The target was a helix-turn-helix domain-containing protein from Brucella.

Target sequence: MSTIGKALTLLDVLSRLNTEAGLTEIAQACGYDKATTRRFLVDLEKHGFVEQLAESRKYRIGAEPLRL

Starting minibinder: PSLEEVVRELVEYLKRAAKELSLDELALEAIGAAPYYYAKYKRVKDPNSPEFRKVAREMTRFAAQALLKAEDEGDFTPETIIKIAAEVLRKFA

The two are predicted to dock like this:
């Protein structure tokens, strides 16, 4: 699977989970190891597609989609 | 603004972006741009509202699935990416 295919898969998975999901839950749903999952989440968060909640540390689809 | 006006703005924005972005960057841009133009069309006041977050999540899901299918079918082109973004905006507006 291409790098963009992995990122798209993660976004699809996260968008289907309830409002929030933890790193382990996302990794299991995508079929990635935790390190790979964290790397994609960091990159997607930089661009506003994903955000991490401060208290729970869970992730959700970001509300500020245009970061370029 | 009318739906057709907003769809036209989305398409024109992505056409300009396609001149400067890689295909991968354009795909991600398209995923983010569709909810942005939806918010503009609906005049969403609070992008953090549960209502808008739900719509943005659903739009992201639809766009990601369509783009994955396009890649699998060997149809991952700027034209197809832009078409998918427009389809997503129309579907949810």
């Amino acid at each position: 699977m291409s790098t963009i295919g992995k990122a798209l898969t993660l976004l699809d998975v996260l968008s289907r989970l309830n409002t929030e999901a933890g790193l382990t839950e996302i990794a299991q749903a995508c079929g990635y190891d935790k390190a790979t999952t964290r790397r994609f989440l960091v990159d997607l968060e930089k661009h506003g597609f994903v955000e991490q909640l401060a208290e729970s540390r869970k992730y959700r689809i970001g509300a500020e989609p245009l970061r370029l | 603004p009318s739906l057709e006006e907003v769809v036209r703005e989305l398409v024109e924005y992505l056409k300009r972006a396609a001149k400067e972005l890689s295909l991968d960057e354009l795909a991600l841009e398209a995923i983010g741009a569709a909810p942005y133009y939806y918010a503009k069309y609906k005049r969403v006041k609070d992008p953090n509202s549960p209502e808008f977050r739900k719509v943005a999540r659903e739009m992201t899901r639809f766009a990601a699935q369509a783009l994955l299918k396009a890649e699998d079918e060997g149809d991952f082109t700027p034209e197809t990416i832009i078409k998918i973004a427009a389809e997503v905006l129309r579907k949810f507006a």

All structures and binding outcomes here were predicted by computation, and none was measured.

The first mutant, G32K, replaced a glycine in the binder's second helix that only grazed target Phe49, Pro65 and Leu66. Predicted binding was improved, and this became the incumbent, the design on which further mutations were made. Lys32 lay against target Phe49 and Leu68, while binder Arg57 lost touch with target Ile61. The lysine's long aliphatic stem probably covered hydrophobic surface that glycine could not.

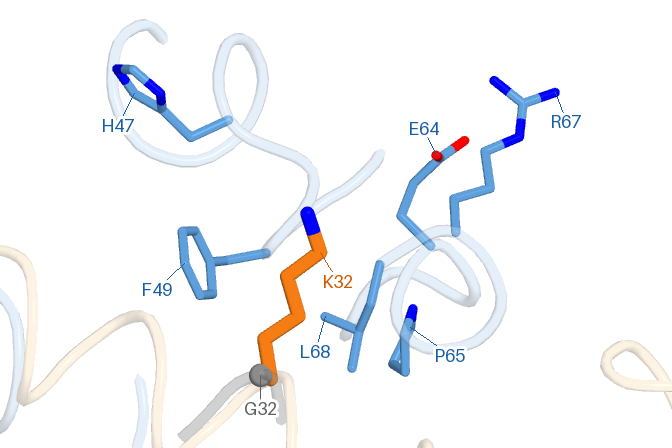
G32K near target Phe49, Pro65 and Leu68, with the old residue in gray, the new in orange and the target's residues in blue. Here and below, any dashes link polar atoms that lie close in one sampled model; only those that persist from model to model count as bonds in the text.

E87K reversed a charge in the binder's fourth helix, where the glutamate had no lasting contact with the target. Predicted binding was essentially unchanged, and the incumbent stayed. The lysine found no partner either, presumably being too far from the interface.

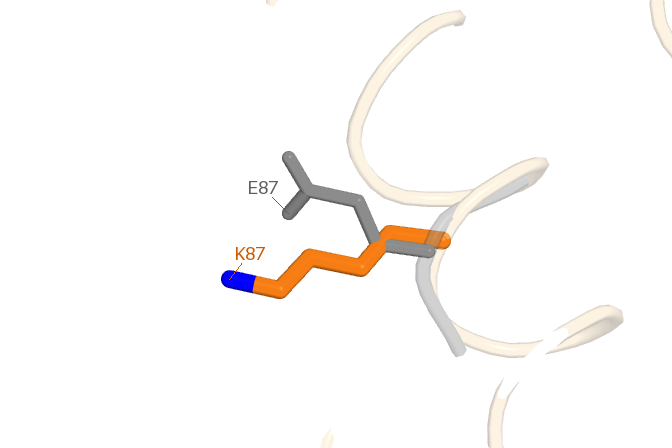
E87K, with no target residue near enough to draw.

In the third helix, R57Y replaced an arginine resting on target Ser15. The predicted effect was negative, so the arginine was kept. Tyr57 leaned on target Ile61 and hydrogen-bonded to its backbone, but these contacts apparently did not compensate for losing a flexible, charged side chain beside Ser15.

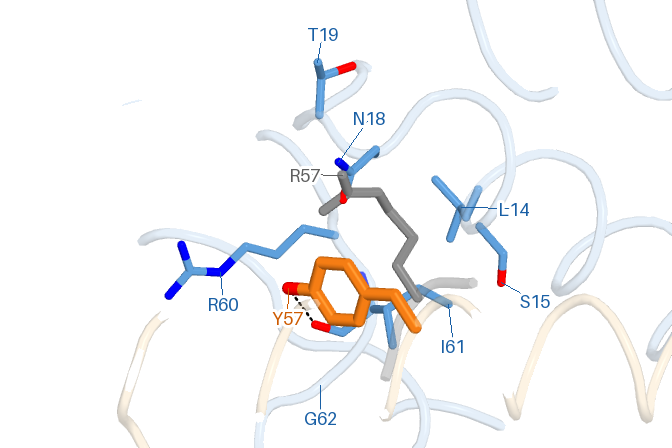
R57Y with target Ser15, Arg60 and Ile61.

Next door, A56R lengthened an alanine that had no stable hold on the target. This mutant improved predicted binding and became the incumbent. Arg56 reached target Ile61 and Ala63 and hydrogen-bonded to the Gly62 backbone. Loops often leave carbonyl oxygens exposed, which likely suited a long hydrogen-bond donor.

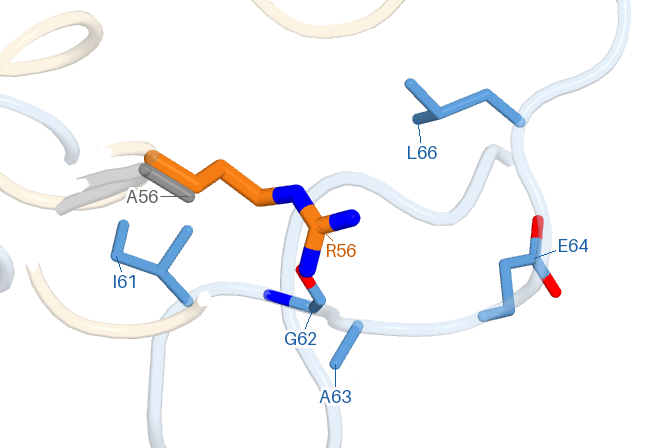
A56R beside target Ile61, Gly62 and Ala63.

F76Q changed a binder loop phenylalanine that sat against target Ile4. Predicted binding was reduced, and the mutation was dropped. Gln76 merely brushed target Ile4 and Leu8, suggesting that a polar amide was a poor substitute for a ring on this greasy patch.

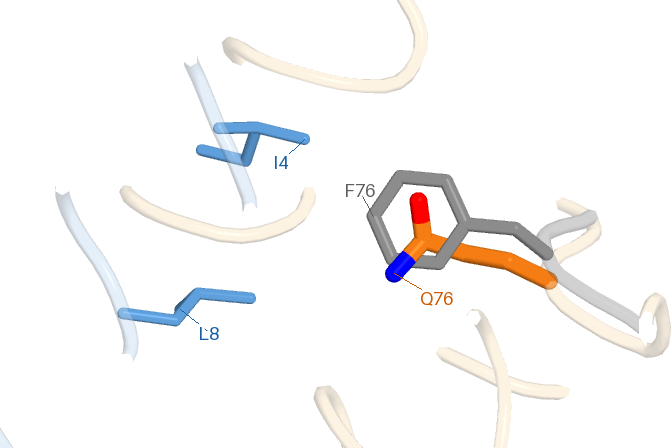
F76Q with target Ile4 and Leu8.

K32M, Q65K and E71T came together. Binder Lys32 had rested on target Phe49, while Gln65 and Glu71 had hydrogen-bonded to target Asp12 and Ser2, respectively. The predicted effect was strongly negative, and none was kept. Met32 touched target Phe49 and Pro65, but both hydrogen bonds vanished, and binder Tyr36 and Tyr37 came away from target Leu66 and Leu68. Those losses plausibly mattered, though no single mutation could be blamed.

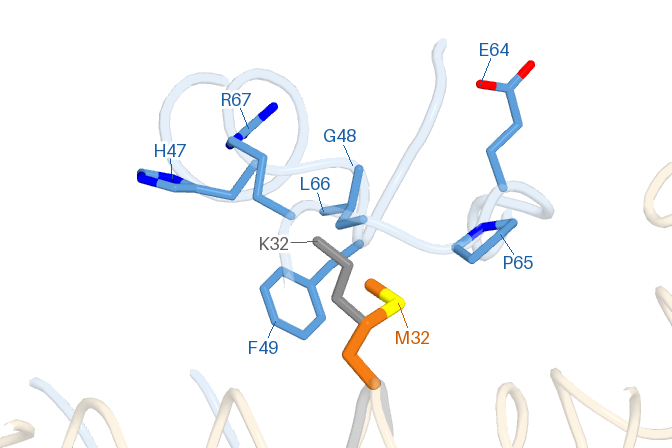
K32M near target Phe49, Pro65 and Leu66.

R61P replaced a third-helix arginine lying against target Arg16. It reduced predicted binding and was discarded. Pro61 touched target Ser15 instead, while binder Arg57 lost that serine and binder Tyr37 lost target Leu68. Proline lacks the backbone hydrogen that a helix uses, so it may have distorted this one.

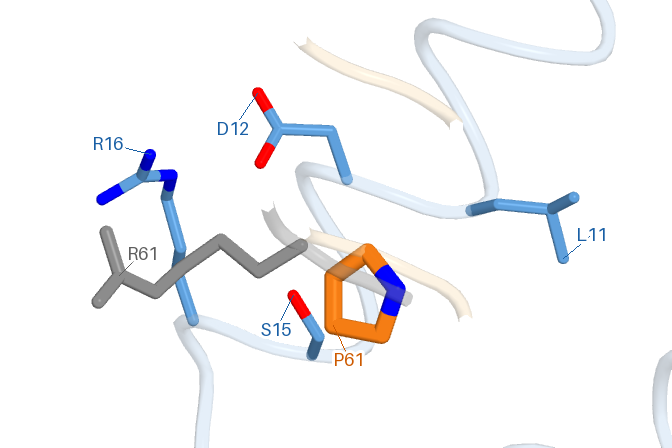
R61P with target Asp12, Ser15 and Arg16.

P35L exchanged a second-helix proline that scarcely reached target Leu66. Predicted binding was greatly improved, giving a new incumbent. Leu35 settled against Leu66, binder Ile31 gained contact with target Phe49, and binder Lys32 and Ala33 met target Leu68. Leucine probably supplied a better hydrophobic fit, and removing the proline may have helped the helix seat itself.

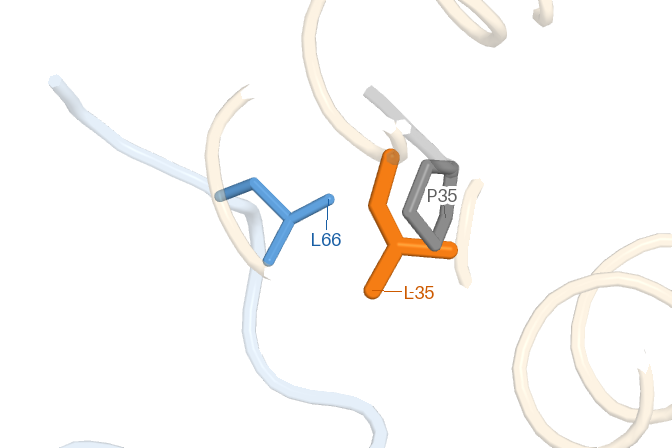
P35L beside target Leu66.

Earlier in that helix, D24M replaced an aspartate abutting target Ile4. The result was a large reduction in predicted binding, and the incumbent stood. Met24 still touched Ile4, but binder Ala27 and Leu28 no longer did, and binder Arg56 lost a hydrogen bond to the backbone of target Ala63. The longer side chain may have pushed its neighbors off the target.

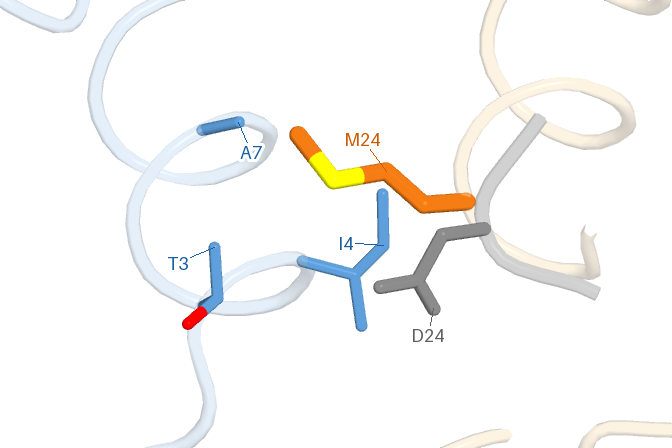
D24M with target Thr3, Ile4 and Ala7.

K32Y swapped out the lysine, which by then lay on target Leu68. The predicted effect was negative, and Lys32 remained. Tyr32 touched target Phe49, Leu66, Arg67 and Leu68 and hydrogen-bonded to the Arg67 backbone, so the contacts did not explain the result.

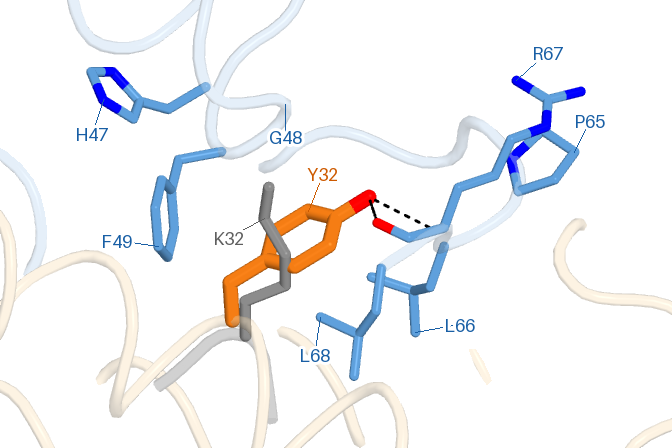
K32Y among target Phe49, Leu66, Arg67 and Leu68.

The next mutant combined N48R, R61I and A64S. Asn48, in a binder loop, had skimmed target Ala63; Arg61 had met target Ser15 and the like-charged Arg16; and Ala64 had nestled against target Leu8 and Asp12. Predicted binding was sharply reduced, and the set was dropped. Arg48 formed a salt bridge with target Glu64 but approached target Arg60, Ile61 kept the old neighbors, and Ser64 made only glancing contacts. Binder Thr60 also lost target Leu11. Looser packing around the polar serine was one possible cause, but the mutations were not separated.

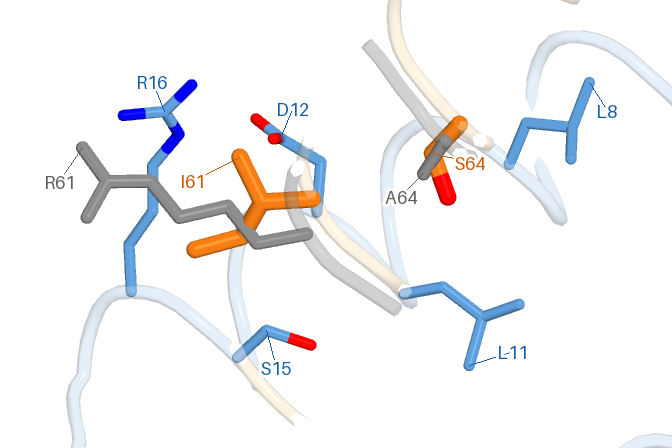
R61I and A64S with target Leu8, Leu11, Asp12, Ser15 and Arg16.

A39E, K40R and F52Y altered three binder residues with no persistent target contact. Together their predicted effect was positive, and all three entered the incumbent. Glu39 lightly touched target Glu64, Pro65 and Leu66, while Arg40 and Tyr52 stayed off the target. Binder Lys32 gained target Leu66 and binder Arg53 bonded to the backbone of target Ile61, though binder Arg57 left target Ser15. The benefit may have been indirect and could not be assigned to any one mutation.

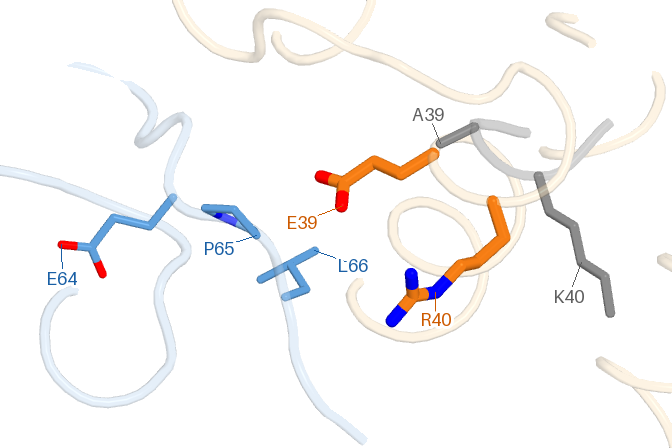
A39E and K40R near target Glu64, Pro65 and Leu66.

L28V, R56Q and L68A each shortened a side chain. Binder Leu28 had covered target Ile4 and Phe49, and binder Leu68 had covered target Gly5 and Leu8. Arg56 had hydrogen-bonded to the backbone of target Gly48, Gly62, Ala63 and Glu64. Predicted binding was severely reduced, and the incumbent was retained. The mutant could not be placed reliably on the target, leaving no contacts to interpret; trimming three interface residues at once perhaps removed too much.

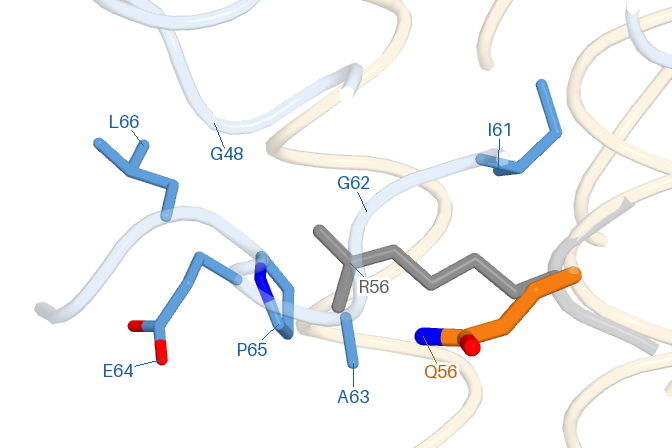
R56Q with target Gly48, Gly62, Ala63 and Glu64.

R56K changed only that arginine, with its web of backbone bonds and its packing against target Gly62, Ala63 and Leu66. The predicted effect was negative, so Arg56 stayed. Lys56 touched target Ile61 and bonded to Gly62 and Glu64, but not to Gly48 or Ala63. Charge alone seemed insufficient, probably because an amine cannot span as many acceptors as a guanidinium group.

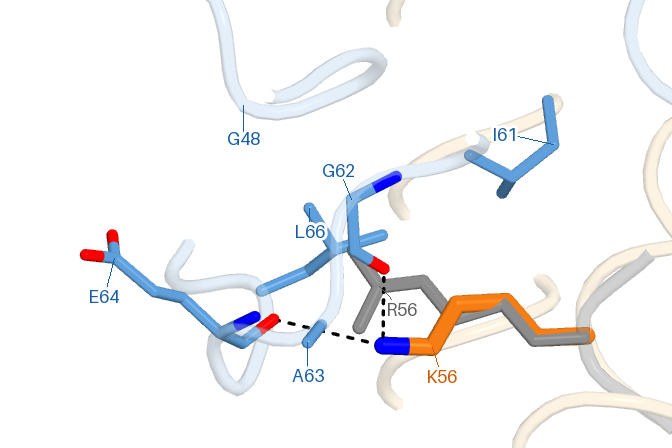
R56K beside target Gly48, Ile61, Gly62, Ala63 and Glu64.

L28Y, R56M and F76M replaced the same arginine and two residues on target Ile4, with Leu28 also touching target Phe49. This mutant greatly reduced predicted binding and was set aside. Tyr28 added target Ala7, Leu44, His47 and a hydrogen bond to Asp43. However, Met56 only rested on target Ala63, Met76 hardly reached target Leu8, and binder Lys32 lost target Leu68. Losing the arginine's bonds likely contributed, as R56K suggested, though its share was unknown.

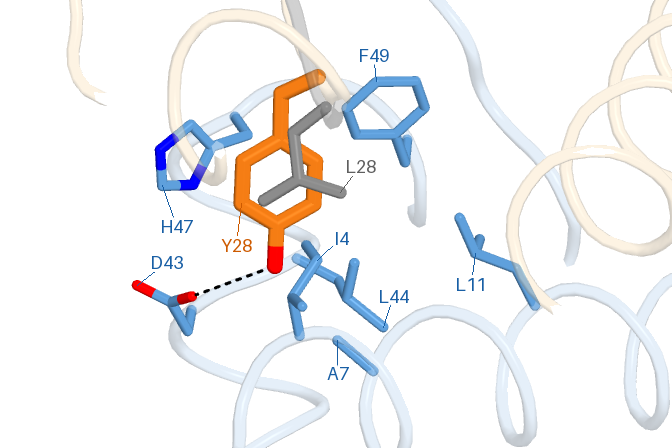
L28Y among target Ile4, Asp43, Leu44, His47 and Phe49.

A33V enlarged a second-helix alanine in contact with target Leu68. Predicted binding was about the same, and the alanine was kept. Val33 touched the same leucine, its extra bulk apparently adding little.

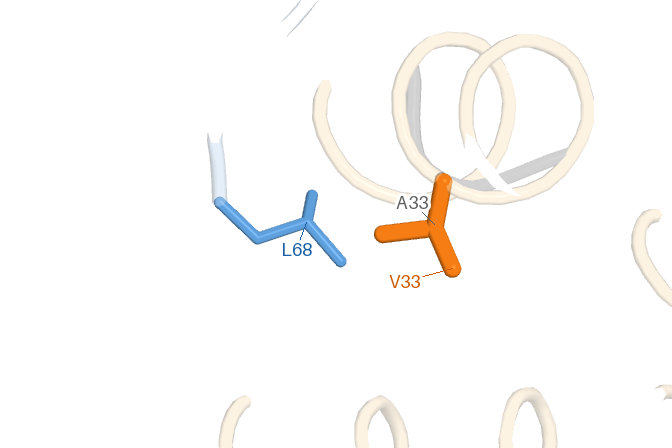
A33V beside target Leu68.

E71Q neutralized the third-helix glutamate that hydrogen-bonded to target Ser2. It left predicted binding effectively unchanged and was not adopted. Gln71 preserved the bond, suggesting that the charge was dispensable.

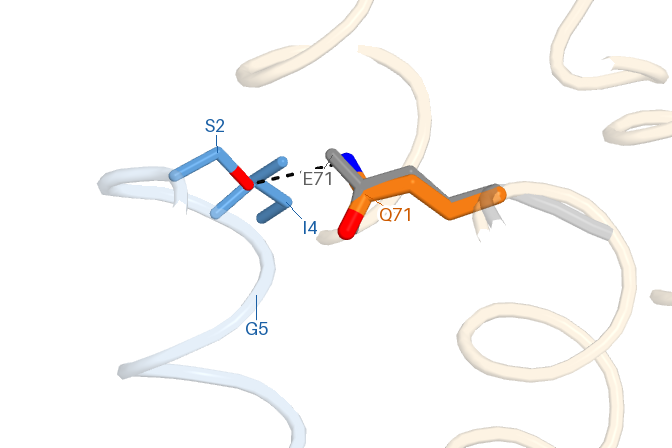
E71Q with target Ser2, Ile4 and Gly5.

The best design carried G32K, P35L, A39E, K40R, F52Y and A56R. Its predicted binding was greatly improved over the start, and its interface was modelled with confidence.

Final sequence: PSLEEVVRELVEYLKRAAKELSLDELALEAIKAALYYYERYKRVKDPNSPEYRKVRREMTRFAAQALLKAEDEGDFTPETIIKIAAEVLRKFA

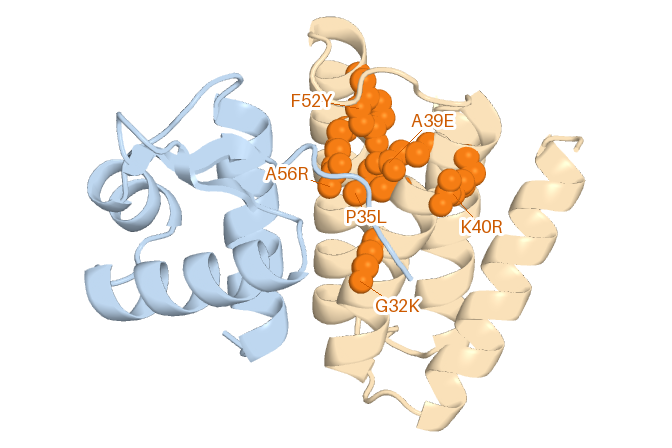
The final complex, with the target pale blue, the binder pale orange and side chains that differ from the start as orange spheres.

Overall, the predictions favored a binder that covered two hydrophobic patches and hydrogen-bonded to exposed backbone. Target Phe49, Leu66 and Leu68 were best served by a second helix with Leu35 and the long stem of Lys32, supported by Ile31, Tyr36 and Tyr37. Target Ile4 and Leu8 suited nonpolar Leu28, Ala64, Leu67, Leu68 and Phe76 on the binder, alongside the short Asp24. The target backbone at Gly48 and Gly62 to Glu64 favored arginine at binder position 56, even over lysine. Binder Arg53, Gln65 and Glu71 supplied polar partners for target Glu51, Asp12 and Ser2, with glutamine serving about as well at 71.

The predictions disfavored proline at binder positions 35 and 61, methionine at 24, glutamine at 76, and tyrosine at 32 or 57, even when the ring brought new contacts.